# Designing a minibinder against ribosomal protein uL24

An isoleucine offers a hydrophobic foothold among the many charged residues at this site on large ribosomal subunit protein uL24, from a Nitrospirota bacterium. Every structure and outcome here is a computed prediction, with no measured affinity behind it.

Target sequence: MRIKKGDIVIVTAGAEKGKRGKVIEAIPSEGRVLIEKVNIIKRHQRPTQQQRQGGIIEREGKLSASNVQIFCSKCDRAVKMGVKKLKDGKKVRICRKCGDMLDLG

Starting binder, 87 residues: GKYSLEEVFERFKKIAKEEGFEEYARNIAHKIYHLGKRDKKFREYIQKFSEKEMKELLEIGREIWDKHPYASLKAIVKKAFNEVVNR

Co-folded model of the target and the binder:
């Protein structure tokens, strides 16, 4: 899975299709991600000894990484990702459409 | 003085890091850089922005970014830019 925490992505399928957001958690073992303010689900939280007031909480639900793509600022859209090896041996992710680096720094 | 576009990009990134707008603001800075390469009038204004104007652009842009997850980054930058310039 090439999507990582902090990436800006666009959802490419499902009810959230078209939304842009920041990846707040990547789960490589499941091939899934959490995206800030995307796919908000409601859960009933039962009271605990530390928190006596339960209720309905909202949080980001998991999305399959196959249903998101990296966002390219230059192209202003979801793009396919490539890899480029720099002269110092470091690898950077690039936009396959325009060639710009996706690792902004 | 007037900054090169590369200097403008680095200045926006520095401000973004100081203000805690990391991933959003780096993407905004990158879009500003490329818009400046293609749009002479935008470039001439953005090269002369003060630090205050740069901060305002990023802040206004973040509000639009948060409220409009479908909006293009170009639209966000142009709207925020116009609001700063028209003050």
């Amino acid at each position: 899975m090439r999507i990582k925490k902090g990436d800006i992505v666009i959802v490419t399928a499902g009810a959230e299709k078209g939304k842009r957001g920041k990846v707040i958690e990547a789960i490589p073992s499941e091939g899934r991600v959490l995206i800030e303010k995307v796919n908000i689900i409601k859960r009933h939280q039962r009271p605990t000894q530390q928190q006596r007031q339960g209720g309905i909480i909202e949080r980001e639900g998991k999305l399959s990484a196959s249903n998101v793509q990296i966002f390219c600022s230059k192209c202003d859209r979801a793009v396919k990702m490539g890899v480029k090896k720099l002269k110092d041996g470091k690898k950077v992710r690039i936009c396959r459409k325009c060639g710009d680096m996706l690792d902004l720094g | 003085g007037k900054y090169s576009l590369e200097e403008v990009f680095e200045r926006f990134k520095k401000i973004a890091k100081e203000e805690g707008f990391e991933e959003y603001a780096r993407n905004i800075a990158h879009k500003i850089y490329h818009l400046g390469k293609r749009d002479k009038k935008f470039r001439e204004y953005i090269q002369k922005f003060s630090e205050k104007e740069m901060k305002e652009l990023l802040e206004i842009g973040r509000e639009i970014w948060d409220k409009h997850p479908y909006a293009s980054l170009k639209a966000i930058v142009k709207k925020a830019f116009n609001e700063v310039v028209n003050r």

The binder's helix 2 lies along the target from I8 and K22 to S73, D76, D100 and L104. Helix 4 and the following loop meet target G18 to R20 and K37, while helix 5 reaches target F71 and D76. Substitutions are always in the binder, and each trial is compared with the current lead, initially the starting design.

## Trial 1

What would you expect E23P + Y70R to do to binding? Probably nothing: the prediction is about level, so the lead stands. In helix 2, proline gives up a salt bridge to target K22 but still touches it and I8. The loop arginine adds hydrogen bonds to the target backbone at A15 and K17, while bringing positive charge near K19. Gains and costs may cancel.

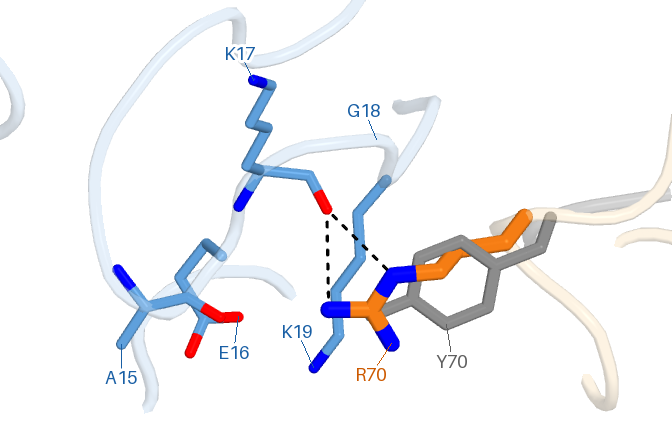
Y70R beside target A15 to K19, with the old side chain gray, the new one orange and target residues blue. The close-ups each come from a single predicted structure, whose polar contacts are dashed; only those that persist from model to model count as bonds in the text.

## Trial 2

Does E23L + Y70F hurt or help binding? It hurts, by prediction. Leucine loses the salt bridge to target K22 and the contacts with G6 and I8. Phenylalanine rests against target G18 and K19 just as tyrosine does, so the visible losses are at position 23.

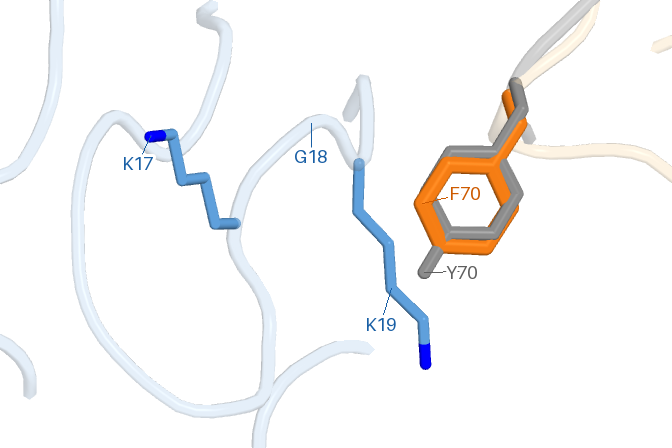
Y70F beside target K17, G18 and K19.

## Trial 3

Is the E23F + H30F variant a stronger binder? No, it is predicted to be weaker. Both new rings touch the target, but F23 cannot form the salt bridge to target K22, and F30, further along helix 2, loses histidine's hydrogen bond to target D100. Hydrophobic bulk seems a poor exchange for these polar contacts.

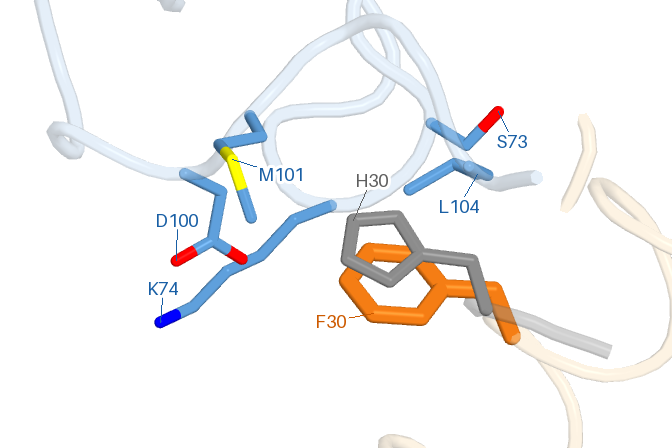
H30F near target S73, K74, D100 and L104.

## Trial 4

Does the H34R + K74A variant hold the target more tightly? Seemingly not; it fares far worse and cannot be placed reliably in the model. In the lead, H34 on helix 2 hydrogen-bonds to target D100 and leans on target K74, while the binder's own K74 binds target D76 through its backbone. Either change could be responsible.

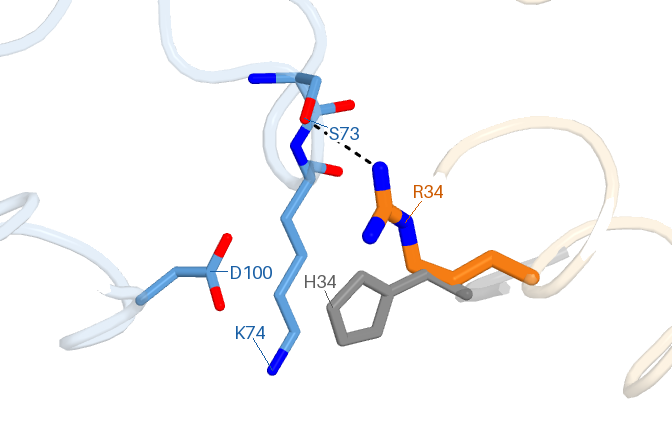
H34R with target S73, K74 and D100.

## Trial 5

What should K13Q + D66N do to binding strength? Probably weaken it, the model says. Glutamine on helix 1 gains a hydrogen bond to the backbone of target L104. On helix 4, neutral asparagine forfeits aspartate's salt bridge to target K37, which may outweigh that gain.

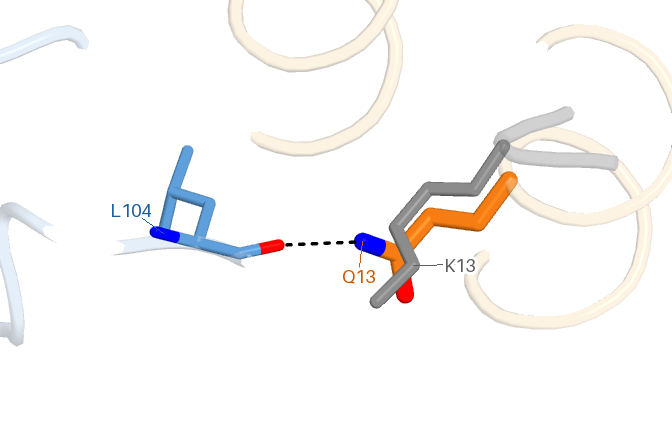
K13Q beside target L104.

## Trial 6

Does E23P + R26M help or hurt? It helps in the prediction, and this pair becomes the current lead. Proline again trades the salt bridge for simple contact with target I8 and K22. Methionine, one turn along, gives target L104 a nonpolar partner, though it no longer reaches G105. The binder's Y24 also gains hydrogen bonds to target E36 and the K22 backbone. Neither substitution can be credited alone.

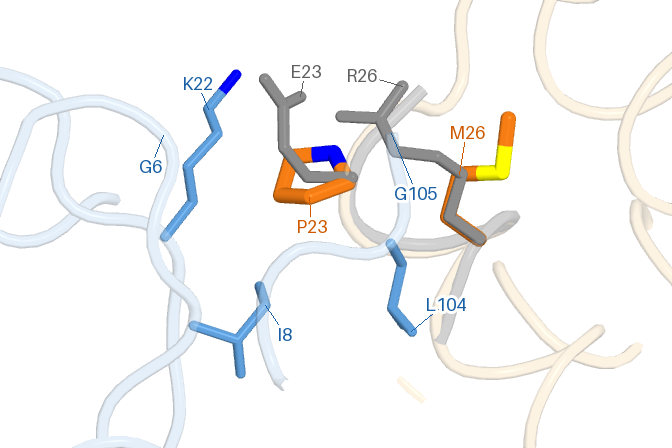
E23P and R26M with target G6, I8, K22, L104 and G105.

## Trial 7

Is the V8A + N27H variant a stronger binder? Yes, it is computed to be stronger, and both substitutions carry forward. Position 8 on helix 1 makes no lasting contact either way. On helix 2, asparagine only rests against target S73, whereas histidine hydrogen-bonds to it and reaches I8 and L104. A polar ring plausibly suits this mixed surface, though alanine may contribute indirectly.

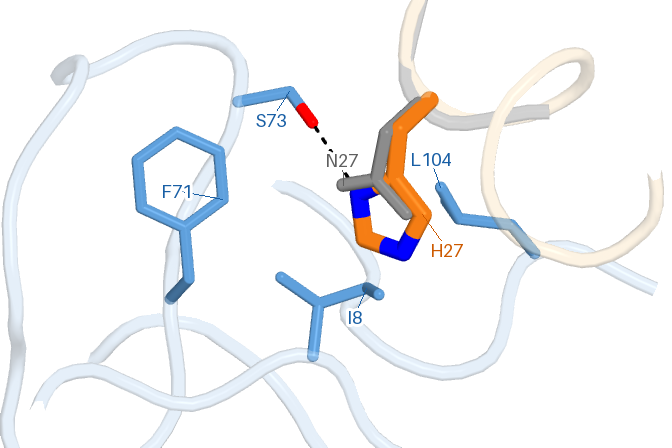
N27H among target I8, F71, S73 and L104.

## Trial 8

Does H34R + Y70Q tighten the grip? Seemingly not; the prediction is far worse, with no dependable bound arrangement. The pair removes the histidine that bonds to target D100 and the ring lying on target G18 and K19. Both variants carrying H34R lose their placement, suggesting that the long arginine cannot stand in for histidine, despite the nearby aspartate.

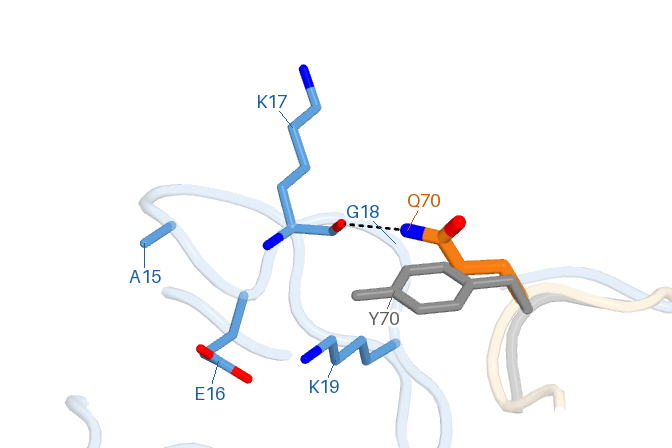
Y70Q with target A15 to K19.

## Trial 9

What would you expect from W65F + Y70Q? Probably weaker binding, according to the model. On helix 4, tryptophan spans target I8 and R20, but the smaller phenylalanine reaches only R20. Glutamine merely grazes target G18, and the binder's P69 loses its backbone hydrogen bond with target R20. Both changes thin the same patch.

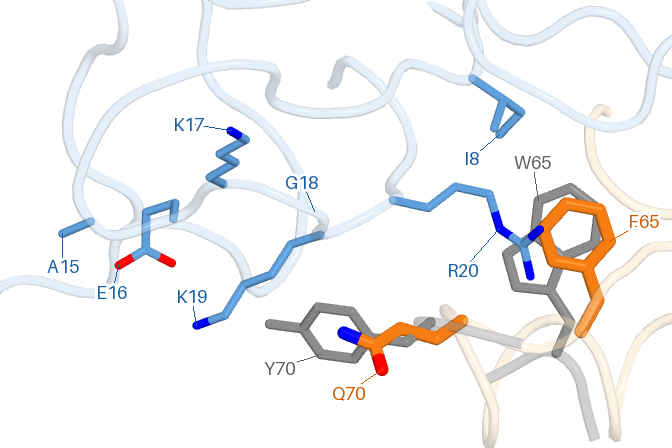
W65F and Y70Q near target I8, G18, K19 and R20.

## Trial 10

Does K31A + P69Y hurt or help? It is predicted to hurt badly. Lysine on helix 2 forms a salt bridge with target D76 and bonds to the backbone at target S73 and K74; alanine does none of this. Tyrosine keeps contact with target K19 and R20, but the neighbouring binder Y70 comes off the target, perhaps because proline helps shape the loop.

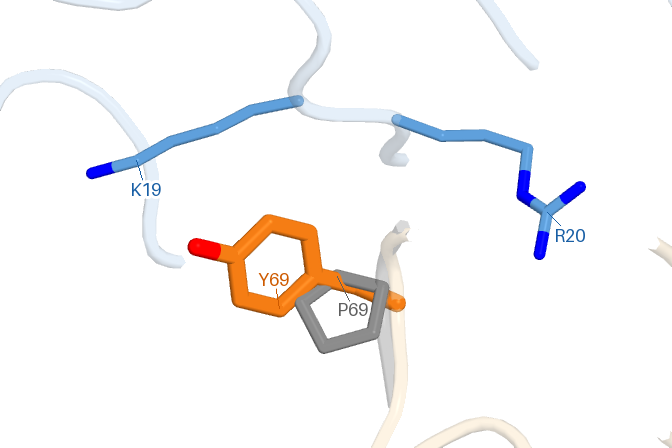
P69Y beside target K19 and R20.

## Trial 11

Is the K17T + K31H variant a stronger binder? No, it is modelled as weaker. Threonine on helix 1 loses only a glancing contact with target G105. Histidine keeps the bond to the target S73 backbone, but loses the one to target K74 and the salt bridge to D76. Being shorter and mostly neutral, it is probably a poor replacement for lysine.

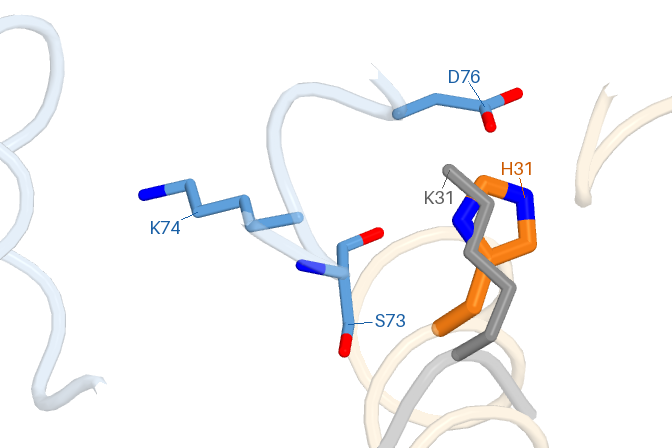
K31H with target S73, K74 and D76.

## Trial 12

Does the D66E + Y70W variant hold on more tightly? Seemingly not; its predicted grip loosens sharply. Glutamate keeps the negative charge yet loses target K37, so side-chain length may matter too. Tryptophan covers the same target G18 and K19 as tyrosine, while binder P69 loses its contacts with target K19 and R20.

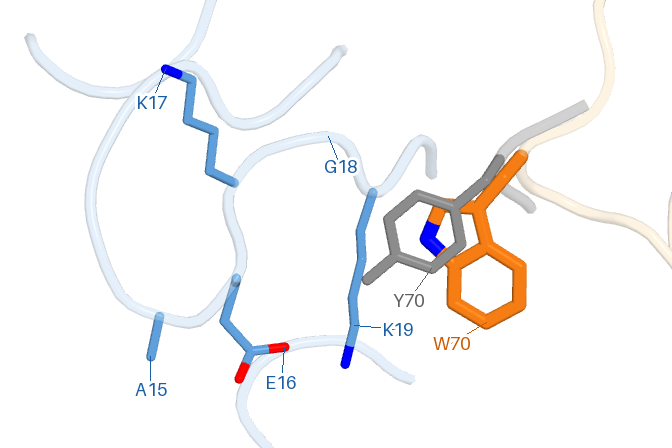
Y70W beside target A15 to K19.

## Trial 13

What is D66S + K74R likely to do to binding? Probably weaken it, by this prediction. Serine hardly reaches target K37, and the salt bridge goes. Arginine on helix 5 retains the bond to target D76, as expected for a backbone contact. Binder W65 also slips off target I8.

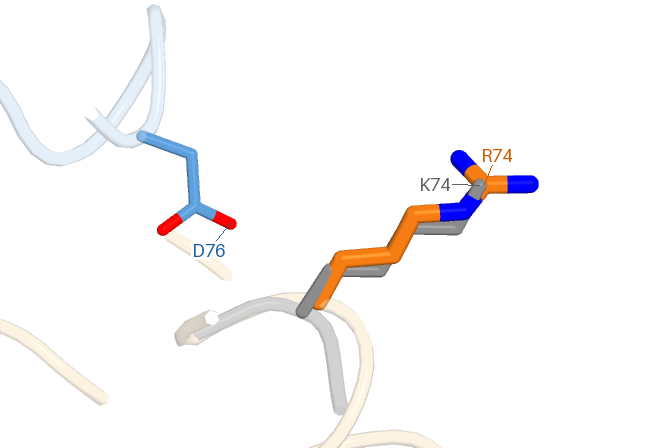
K74R beside target D76.

## Trial 14

Does Y24F + L73F help or hurt? It hurts greatly in the model. Without its hydroxyl, residue 24 cannot bond to target E36, and the ring also leaves I8 and K22. On helix 5, phenylalanine keeps leucine's contact with target F71 but loses S73. The missing hydroxyl and the added bulk are both plausible causes.

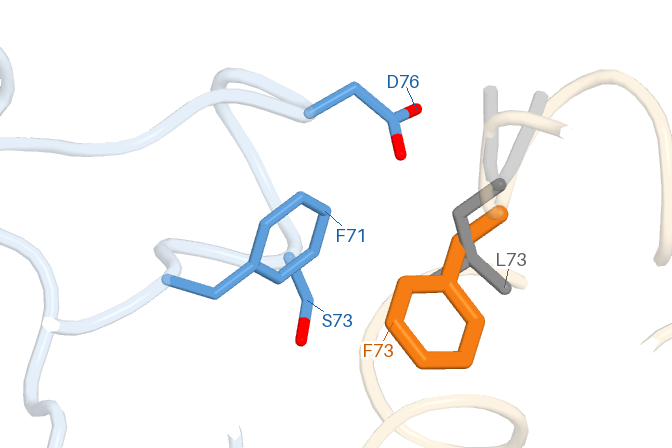
L73F with target F71, S73 and D76.

## Trial 15

Is the E22M + H27L variant a stronger binder? No, weaker binding is predicted. Loop position 22 only brushes the target before and after. Leucine touches target I8, F71, S73 and L104 but cannot hydrogen-bond to S73, and binder Y24 loses its hold on target I8, K22 and E36. Wider nonpolar contact apparently does not compensate.

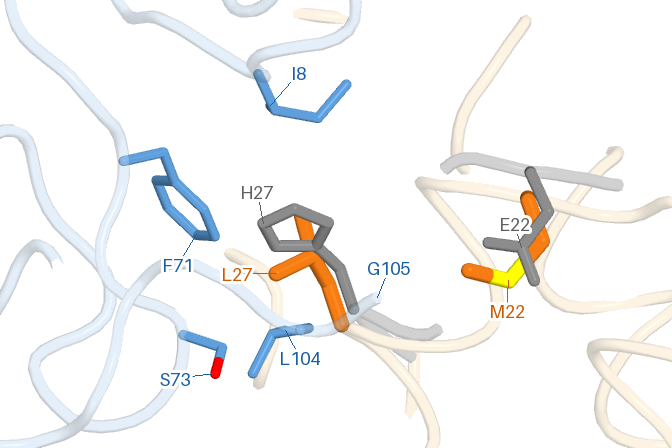
H27L and E22M with target I8, F71, S73, L104 and G105.

## Trial 16

Does H30N + Y70R hold the target more tightly? Seemingly not; the computed grip stays similar, and the lead is unchanged. H30 in the lead rests on target L104, and asparagine adds hydrogen bonds to target S73 and D100. Arginine again bonds to the target backbone at A15 and K17. However, binder Y24 loses its contacts, possibly offsetting these gains.

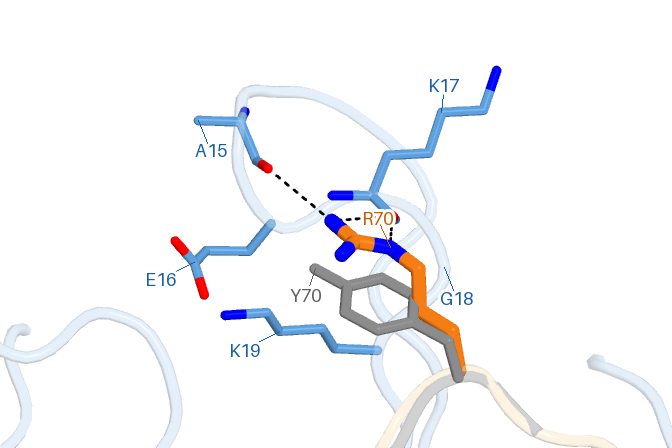
Y70R near target A15 to K19.

## Trial 17

What would you expect A25K + Y70R to do? Probably strengthen binding, the model says, and the pair joins the current lead. Arginine makes the same backbone bonds to target A15 and K17. Position 25 on helix 2 has no steady contact before or after, but neighbouring Y24 adds contacts with target G21 and E36 and a bond to the K22 backbone. Since Y70R comes out level in its other pairings, its benefit may depend on its partner.

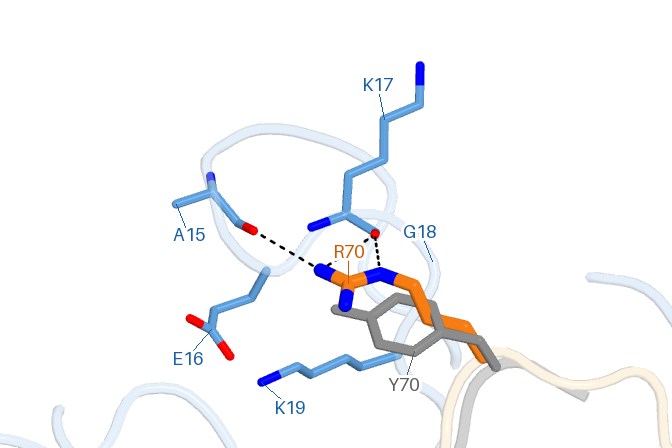
Y70R alongside target A15 to K19.

## Trial 18

Does Y24I + L73F hurt or help? The prediction is that it hurts severely. Isoleucine still touches target I8 and K22, but loses tyrosine's hydrogen bonds to E36 and the K22 backbone. Phenylalanine adds contact with target I8, while binder K31 loses its bond to the target S73 backbone. Both L73F variants also replace Y24, so the two effects cannot be separated.

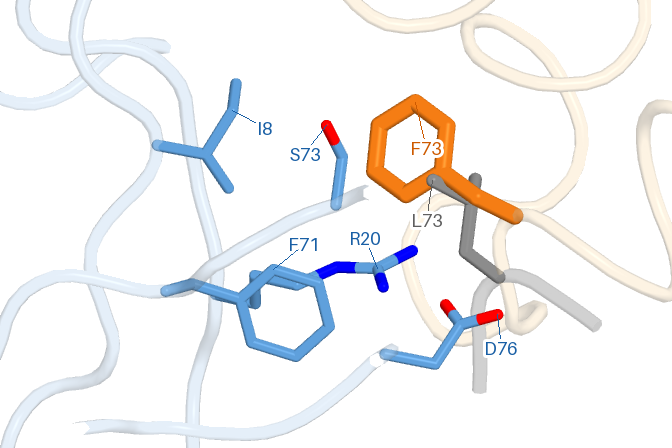
L73F among target I8, R20, F71, S73 and D76.

## What this target wants from a binder

The best design comes from trial 17 and carries V8A + E23P + A25K + R26M + N27H + Y70R. It is predicted to bind far better than the start, with a confidently modelled interface.

Final binder: GKYSLEEAFERFKKIAKEEGFEPYKMHIAHKIYHLGKRDKKFREYIQKFSEKEMKELLEIGREIWDKHPRASLKAIVKKAFNEVVNR

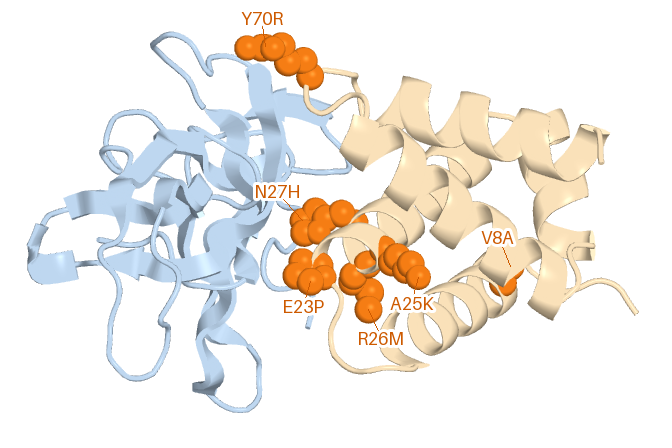
The final complex, with the target pale blue, the binder pale orange and side chains that differ from the start as orange spheres.

The predictions favor covering target I8 and L104 with side chains that often offer polar groups too. On the binder, Y24 touches I8 and bonds to target E36, H27 spans I8, F71 and L104, and W65 bridges I8 and R20. Binder P23, M26 and L73 supply nonpolar contact.

Around this patch, the models favor binder K31 facing target D76, binder H34 facing target D100, and binder D66 facing target K37. Binder position 30 accepts polar histidine or asparagine. In the binder's loop, P69 pairs its backbone with target R20, and R70 reaches the target backbone at A15 and K17.

Because substitutions come in pairs, the warnings are inferences. The predictions argue against arginine at binder position 34, replacing Y24, K31 or D66, shrinking W65, enlarging L73, and trading the polar rings of helix 2 for purely hydrophobic side chains.